Nanobody variants against a Microvirga DUF6894 domain-containing protein

Target, a DUF6894 domain-containing protein from Microvirga: MPRYYFHLRSRDQFIWDQEGVDLPDPAMARGAAERAATELRSGLQESDPIYSWTVAVTDESDQLIHVASL

Starting nanobody, numbered sequentially along the chain: QVQLQESGGGLVQAGGSLRLSCTTSGFISYFSVISWFRQAPGEEREFVGAIIVLGGATDYADSVKGRFTISRDNAKNTFYLQMNSLKTEDTAVYYCAKRHLFDPDPDLASYDYWGQGTQVTVSS

Co-folded model of the target and the binder:
């Protein structure tokens, strides 16, 4: 099963996902990123530093699969 | 590898309060979600609440909203479940567990690390 990584970028921070998640295909990885981004945003306030974060989804070869905004 | 261990369970009267601890050994990344589950005899394991390590957002089952609070200590190696206004229906073994924030699986299988559980008994 392929592994996908969900890296986070903000204005002040860049956070590498060193664990990743095993998912069957890139479509599932894109969906996971969008669902989790939605859930994370619902818990944030606009003053929160992570409010404007993006999620960069990569495969095991560091190829960019998807970008989601929080 | 991450290891989780619950503590703080015990016997308490209805209306009382109790605080459970989930002590972690090993690294807890920003991409961790720490969740509390409970299981009463003859019942399925039930979601209680969760905390997203990144940002600290919490979510709770409807049955415990307003009564239970999840928090993390400043040392970042212990997570707490504060249980207030306890009811006899809260009697269960309580577990803490960890999953990846971006794992889309809604099932218990997405939780790759579990504690052994701690018994909470609420007497009327």
């Amino acid at each position: 099963m392929p592994r996908y990584y969900f890296h986070l970028r903000s204005r002040d921070q860049f956070i590498w996902d060193q664990e990743g998640v095993d998912l069957p295909d890139p479509a599932m990885a894109r969906g996971a990123a969008e669902r989790a981004a939605t859930e994370l945003r619902s818990g944030l306030q606009e003053s929160d530093p992570i409010y404007s974060w993006t999620v960069a989804v990569t495969d095991e070869s560091d190829q960019l699969i998807h970008v989601a905004s929080l | 590898q991450v290891q989780l261990q619950e503590s703080g369970g015990g016997l308490v009267q209805a209306g009382g309060s109790l605080r459970l601890s989930c002590t972690t050994s090993g690294f807890i990344s920003y991409f961790s979600v720490i969740s509390w589950f409970r299981q009463a005899p003859g019942e399925e394991r039930e979601f209680v609440g969760a905390i997203i390590v990144l940002g600290g957002a919490t979510d709770y089952a409807d049955s415990v909203k307003g009564r239970f609070t999840i928090s993390r200590d400043n040392a970042k190696n212990t997570f707490y479940l504060q249980m207030n206004s306890l009811k006899t229906e809260d009697t269960a073994v309580y577990y803490c567990a960890k999953r990846h924030l971006f794992d889309p699986d809604p099932d218990l299988a997405s939780y790759d690390y579990w504690g052994q559980g701690t018994q909470v008994t609420v007497s009327s």

All structures and binding outcomes here were computed, not measured in a laboratory.

Trial 1 changed the binder's His100 to Leu in CDR3, and predicted affinity fell sharply. The histidine had hydrogen-bonded to target Asp17 and rested against Gly20 and Val21. Leucine cannot make that bond, which may be why the variant could not be placed reliably on the target.

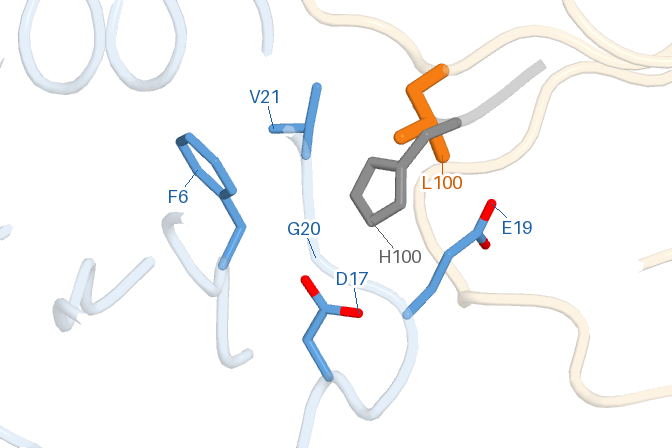
His100 to Leu, with the old side chain gray, the new one orange, and target residues including Asp17, Gly20 and Val21 blue. Each close-up shows one of several predicted models, with close polar atoms joined by dashes; the text goes by what most predictions agree on, which may be fewer bonds.

Trial 2, Ser29 to Phe in CDR1, left predicted binding about the same. A hydrogen bond to target Glu19 gave way to packing against Trp16, Asp17 and Glu19. Binder Phe31 and Ile52 lost some contacts, perhaps offsetting any gain. The starting design remained the incumbent.

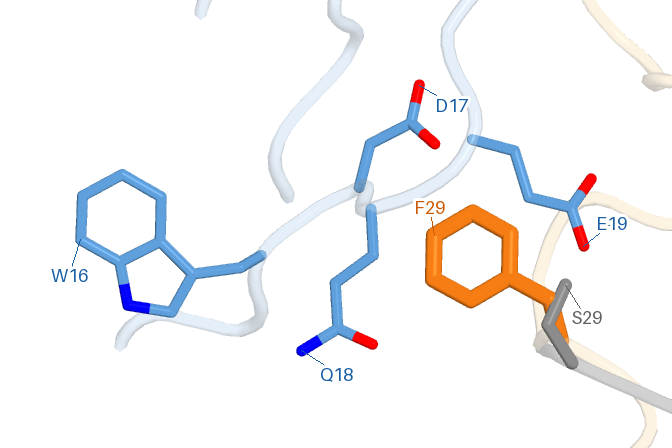
Ser29 to Phe beside target Trp16, Asp17 and Glu19.

In trial 3, His100 to Ile was strongly disfavored by the calculation. As with leucine, no dependable binding mode emerged, suggesting that aliphatic bulk could not substitute for a polar ring beside target Asp17.

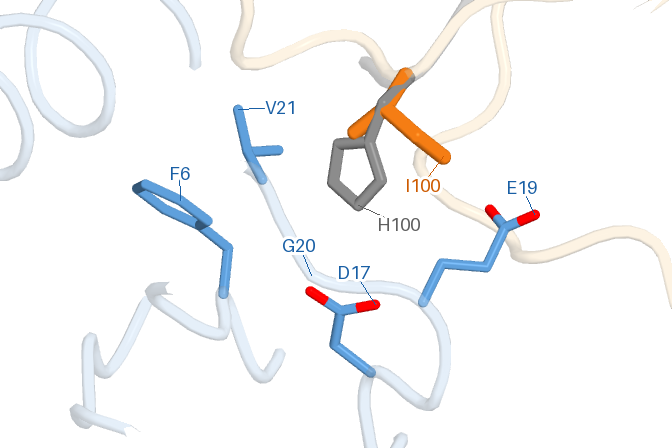
His100 to Ile near target Asp17, Gly20 and Val21.

Trial 4 combined Ile52 to Thr in CDR2 with Leu101 to Tyr and Phe102 to Tyr in CDR3, and was predicted to bind far worse. In the incumbent, Ile52 met target Leu40, Leu101 grazed target Ala36, and Phe102 lay among target Phe6, Ala33, Ala36 and Val55. Each replacement added a hydroxyl near nonpolar surface, but the variant's placement was uncertain and none could be blamed individually.

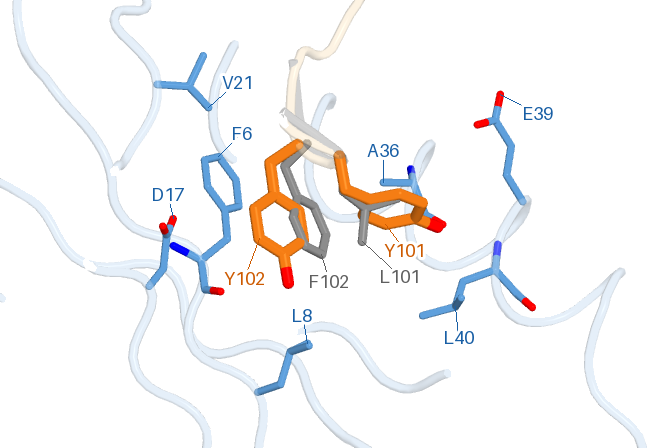
Phe102 to Tyr and Leu101 to Tyr, overlaid on the earlier pose near target Phe6, Ala36 and Leu40.

Trial 5, Tyr30 to Trp in CDR1, made little difference to predicted affinity and was not kept. The larger ring retained target Ile15 and also reached Leu8 and Trp53, so wider contact did not by itself bring a benefit.

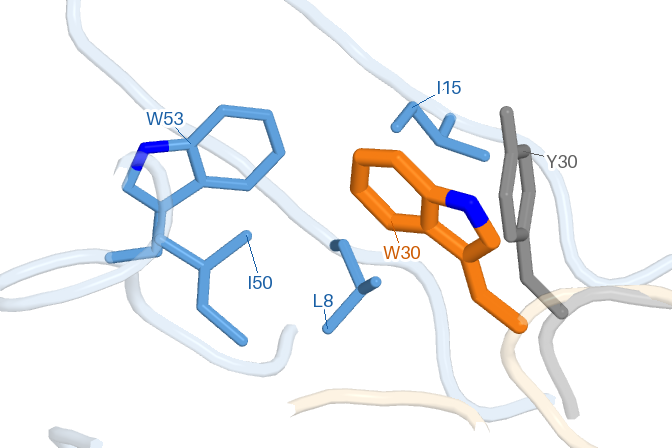
Tyr30 to Trp with target Leu8, Ile15 and Trp53.

Trial 6, Phe31 to Leu in CDR1, was predicted to bind better and became the incumbent. Leucine stayed against target Leu8, Ile15 and Asp17 but gave up Trp16, while binder Leu54 lost target Leu8. A smaller, flexible hydrophobe may have fitted more comfortably, although the contacts alone did not explain the gain.

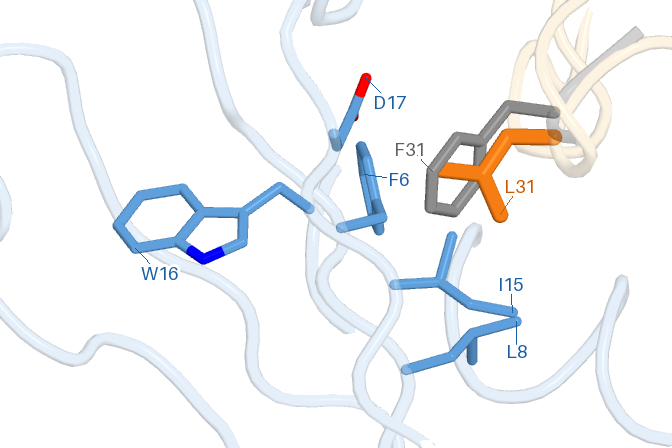
Phe31 to Leu among target Leu8, Ile15, Trp16 and Asp17.

With Phe102 to Ile in trial 7, predicted affinity fell steeply. Isoleucine kept target Phe6 and Ala36 but exchanged Leu8, Ala33 and Val55 for Val21 and Ala32. Binder Leu31, His100 and Asp103 also lost contacts, so branching close to the backbone may have disturbed the loop's seating.

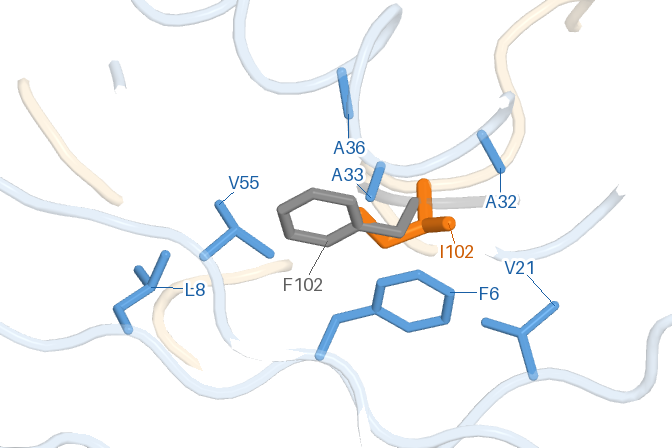
Phe102 to Ile near target Phe6, Val21, Ala36 and Val55.

Trial 8 combined Tyr30 to Arg in CDR1 with Asp103 to Ala and Asp105 to Pro in CDR3, and was favored by the calculation. Arg30 kept target Ile15 and added a hydrogen bond to Gln13. Position 103 left target Val21, and the backbones of binder residues 101 to 103 hydrogen-bonded to target Arg35. Pro105 leaned against that arginine, whereas Asp105 had lacked a steady partner. CDR3 may have settled into a better shape, though the separate contributions were unresolved. All three replacements entered the incumbent.

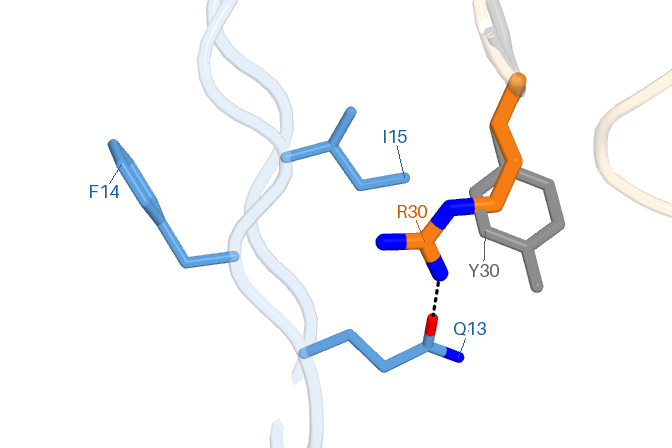
Tyr30 to Arg beside target Gln13, Phe14 and Ile15.

Trial 9, Phe102 to Val, was predicted to bind much worse. The backbone bond to target Arg35 survived, but the side chain traded target Ala33 and Val55 for Val21 and Ala32. The resemblance to isoleucine suggested that beta-branched residues suited this position poorly.

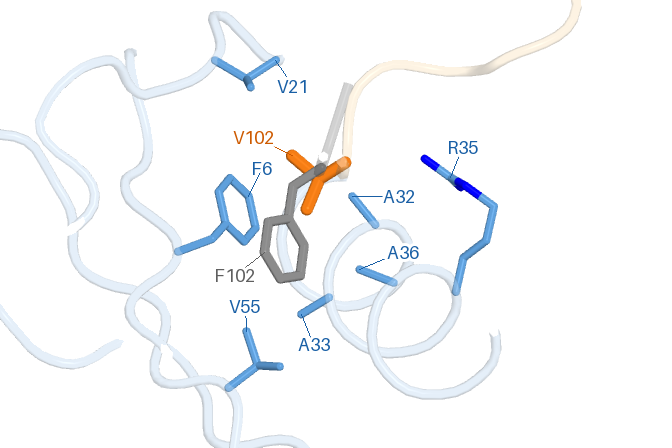
Phe102 to Val with target Phe6, Ala32, Arg35 and Val55.

In trial 10, Leu31 to Val came with the CDR2 replacements Leu54 to Asn and Ala57 to Asn, and predicted affinity fell. Val31 no longer reached target Ile15, Asn54 lost target Trp53, and position 57 stayed peripheral. The backbone bonds from binder Leu101 and Phe102 to target Arg35 also disappeared. Reduced hydrophobic coverage was a plausible cause, but no replacement was isolated.

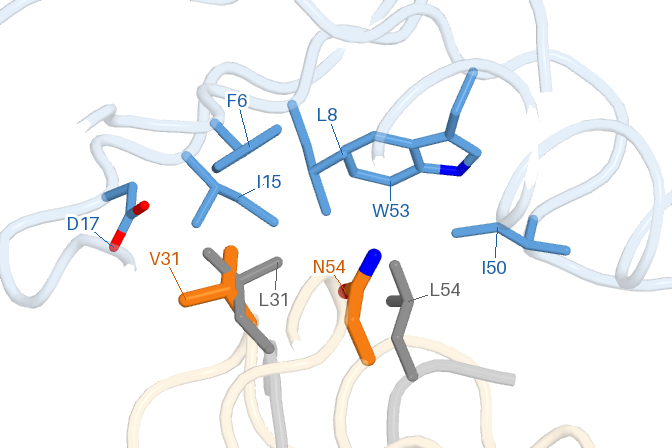
Leu31 to Val and Leu54 to Asn near target Leu8, Ile15 and Trp53.

The calculation disfavored trial 11, His100 to Phe. The new ring lay against target Asp17, Glu19 and Val21, but lost Phe6, Gly20 and the hydrogen bond to Asp17. A flat ring apparently filled part of histidine's role without supplying its polar interaction.

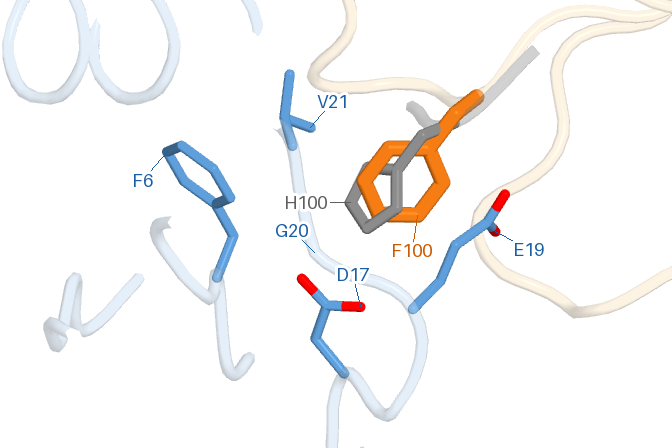
His100 to Phe beside target Asp17, Glu19 and Val21.

Trial 12, Ala103 to Tyr, was predicted to bind worse. Tyrosine reached target Val21 and kept its backbone bond to Arg35, but binder Leu101 lost its own bond to that arginine. Accommodating the ring may have displaced the neighboring backbone.

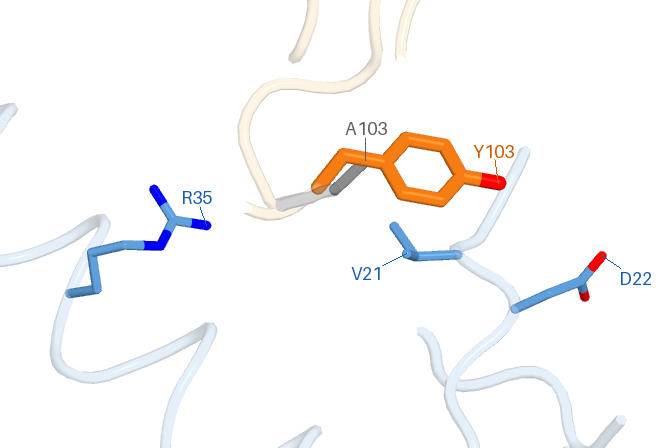
Ala103 to Tyr with target Val21, Asp22 and Arg35.

Trial 13 changed Arg99 to Gly in CDR3, and predicted affinity fell. The replacement removed a positive charge from beside target Arg35, which might have been expected to help. However, glycine had no steady target contact, and binder Leu101 lost its backbone bond to Arg35, possibly because the loop became more mobile.

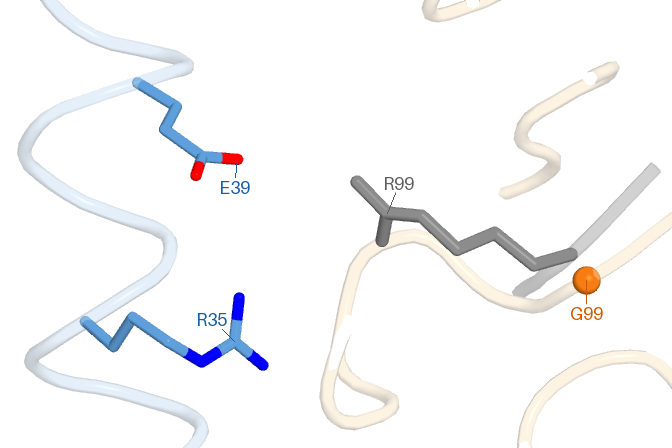
Arg99 to Gly near target Arg35 and Glu39.

In trial 14, Ala57 to Ser left predicted binding essentially unchanged, and the incumbent stood. Both residues only brushed target Gly43, so the hydroxyl seemed to have little to engage.

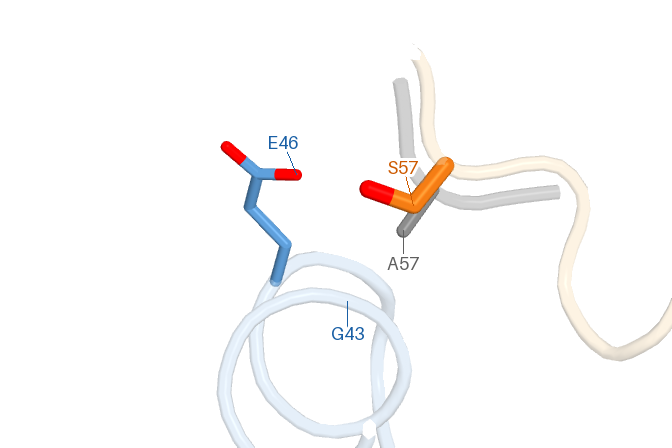
Ala57 to Ser beside target Gly43 and Glu46.

Trial 15, Phe102 to Tyr, was about neutral in the calculation and was not adopted. The ring kept target Phe6, Ala33 and Ala36 and exchanged Val55 for Ala32, while the residue's backbone bond to Arg35 was lost. New packing of binder Leu54 against target Leu40 and of binder Leu101 against target Ala36 may have compensated.

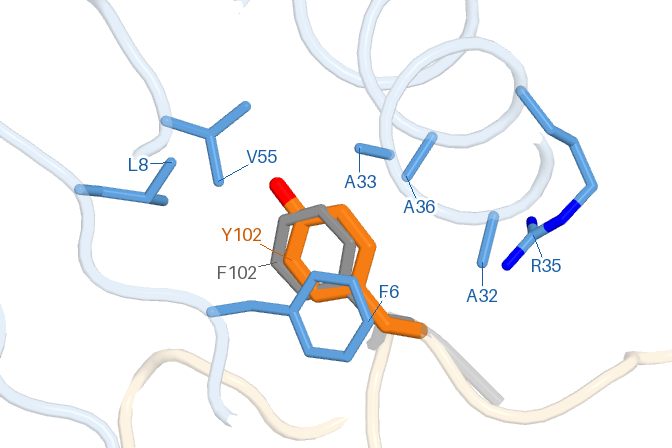
Phe102 to Tyr among target Phe6, Ala32, Ala33 and Ala36.

With Phe102 to Gly in trial 16, predicted affinity rose, and the variant became the incumbent. The ring's packing vanished, the backbone bond to target Arg35 remained, and binder Leu101 gained target Ala36. Binder Arg30 lost its bond to target Gln13, and binder Leu31 and Pro104 also shed contacts. These changes did not readily explain the gain; glycine may have permitted a less strained turn.

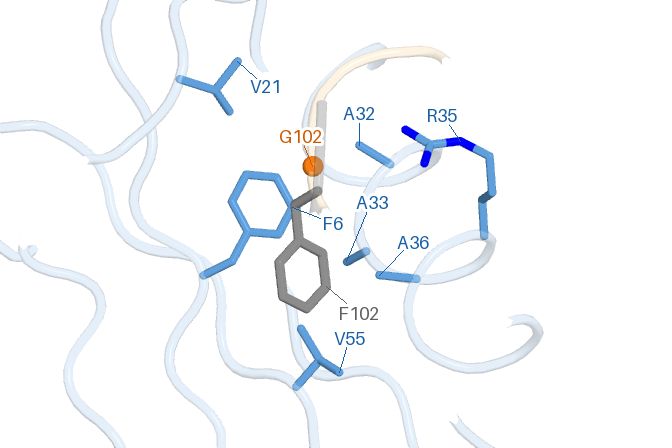
Phe102 to Gly near target Phe6, Arg35 and Ala36.

Trial 17 combined Gly55 to Glu in CDR2 with Arg99 to Ser and Gly102 to Tyr, and was heavily disfavored by the calculation. No reliable complex was obtained. In the incumbent, Gly55 skimmed target Gly43 and Leu44, and Arg99 formed a salt bridge with target Glu39. Since Tyr102 had been tolerated earlier, crowding at position 55 or loss of the bridge may have contributed, but neither was isolated.

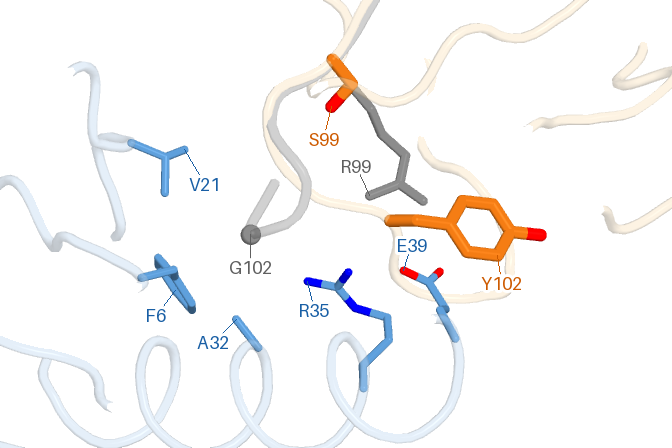
Gly102 to Tyr and Arg99 to Ser, overlaid on the earlier pose near target Phe6, Arg35 and Glu39.

Trial 18, comprising Ala57 to Gln, His100 to Tyr and Gly102 to Trp, was predicted to bind far worse. Tyr100 hydrogen-bonded to target Glu19 and the Gly20 backbone instead of Asp17. Trp102 lay against target Phe6, Val21, Ala32 and Arg35 without glycine's backbone bond, and Gln57 remained marginal. The nanobody shifted, with Leu31 leaving target Ile15 and Asp17. The larger rings may together have forced this rearrangement.

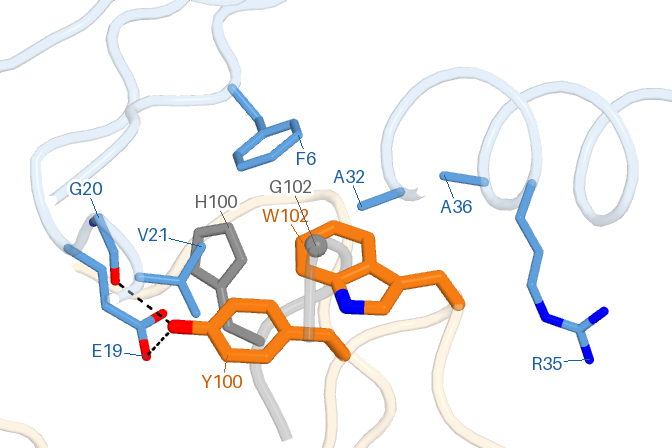
His100 to Tyr and Gly102 to Trp with target Glu19, Gly20, Val21 and Arg35.

The best design came from trial 16 and was predicted to bind far better than the start, with a confidently modelled interface. It carried Tyr30 to Arg, Phe31 to Leu, Phe102 to Gly, Asp103 to Ala and Asp105 to Pro.

Final nanobody: QVQLQESGGGLVQAGGSLRLSCTTSGFISRLSVISWFRQAPGEEREFVGAIIVLGGATDYADSVKGRFTISRDNAKNTFYLQMNSLKTEDTAVYYCAKRHLGAPPPDLASYDYWGQGTQVTVSS

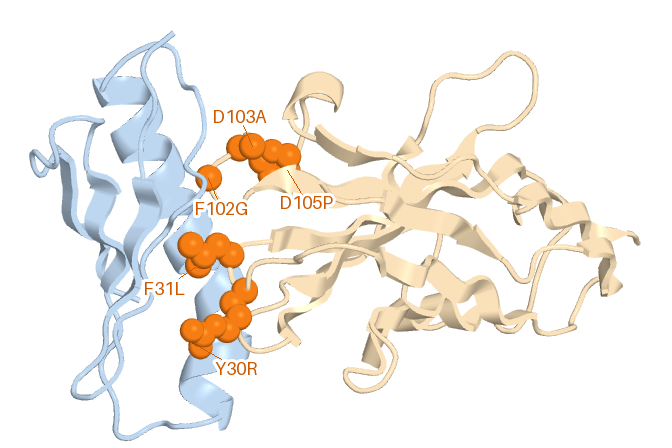
The whole final complex, with the target pale blue, the binder pale orange and side chains differing from the start as orange spheres.

Against this target, the predictions favored a binder with His100 hydrogen-bonded to target Asp17 and a CDR3 backbone bonded to target Arg35. Small residues suited positions 102 and 103, with Pro105 alongside, although the proline was never tested alone. Leucine was preferred to phenylalanine at position 31, beside target Ile15. In the best model, binder Ile52, Leu54 and Leu101 provided hydrophobic cover around target Leu40, while binder Lys98 and Arg99 paired with target Glu19 and Glu39, respectively.

The predictions argued against nonpolar substitutes for His100, beta-branched residues at 102, tyrosine at 103 and glycine at 99. Larger aromatics at 29 and 30 offered no computed advantage, suggesting that loop fit and well-placed hydrogen bonds mattered more than added bulk.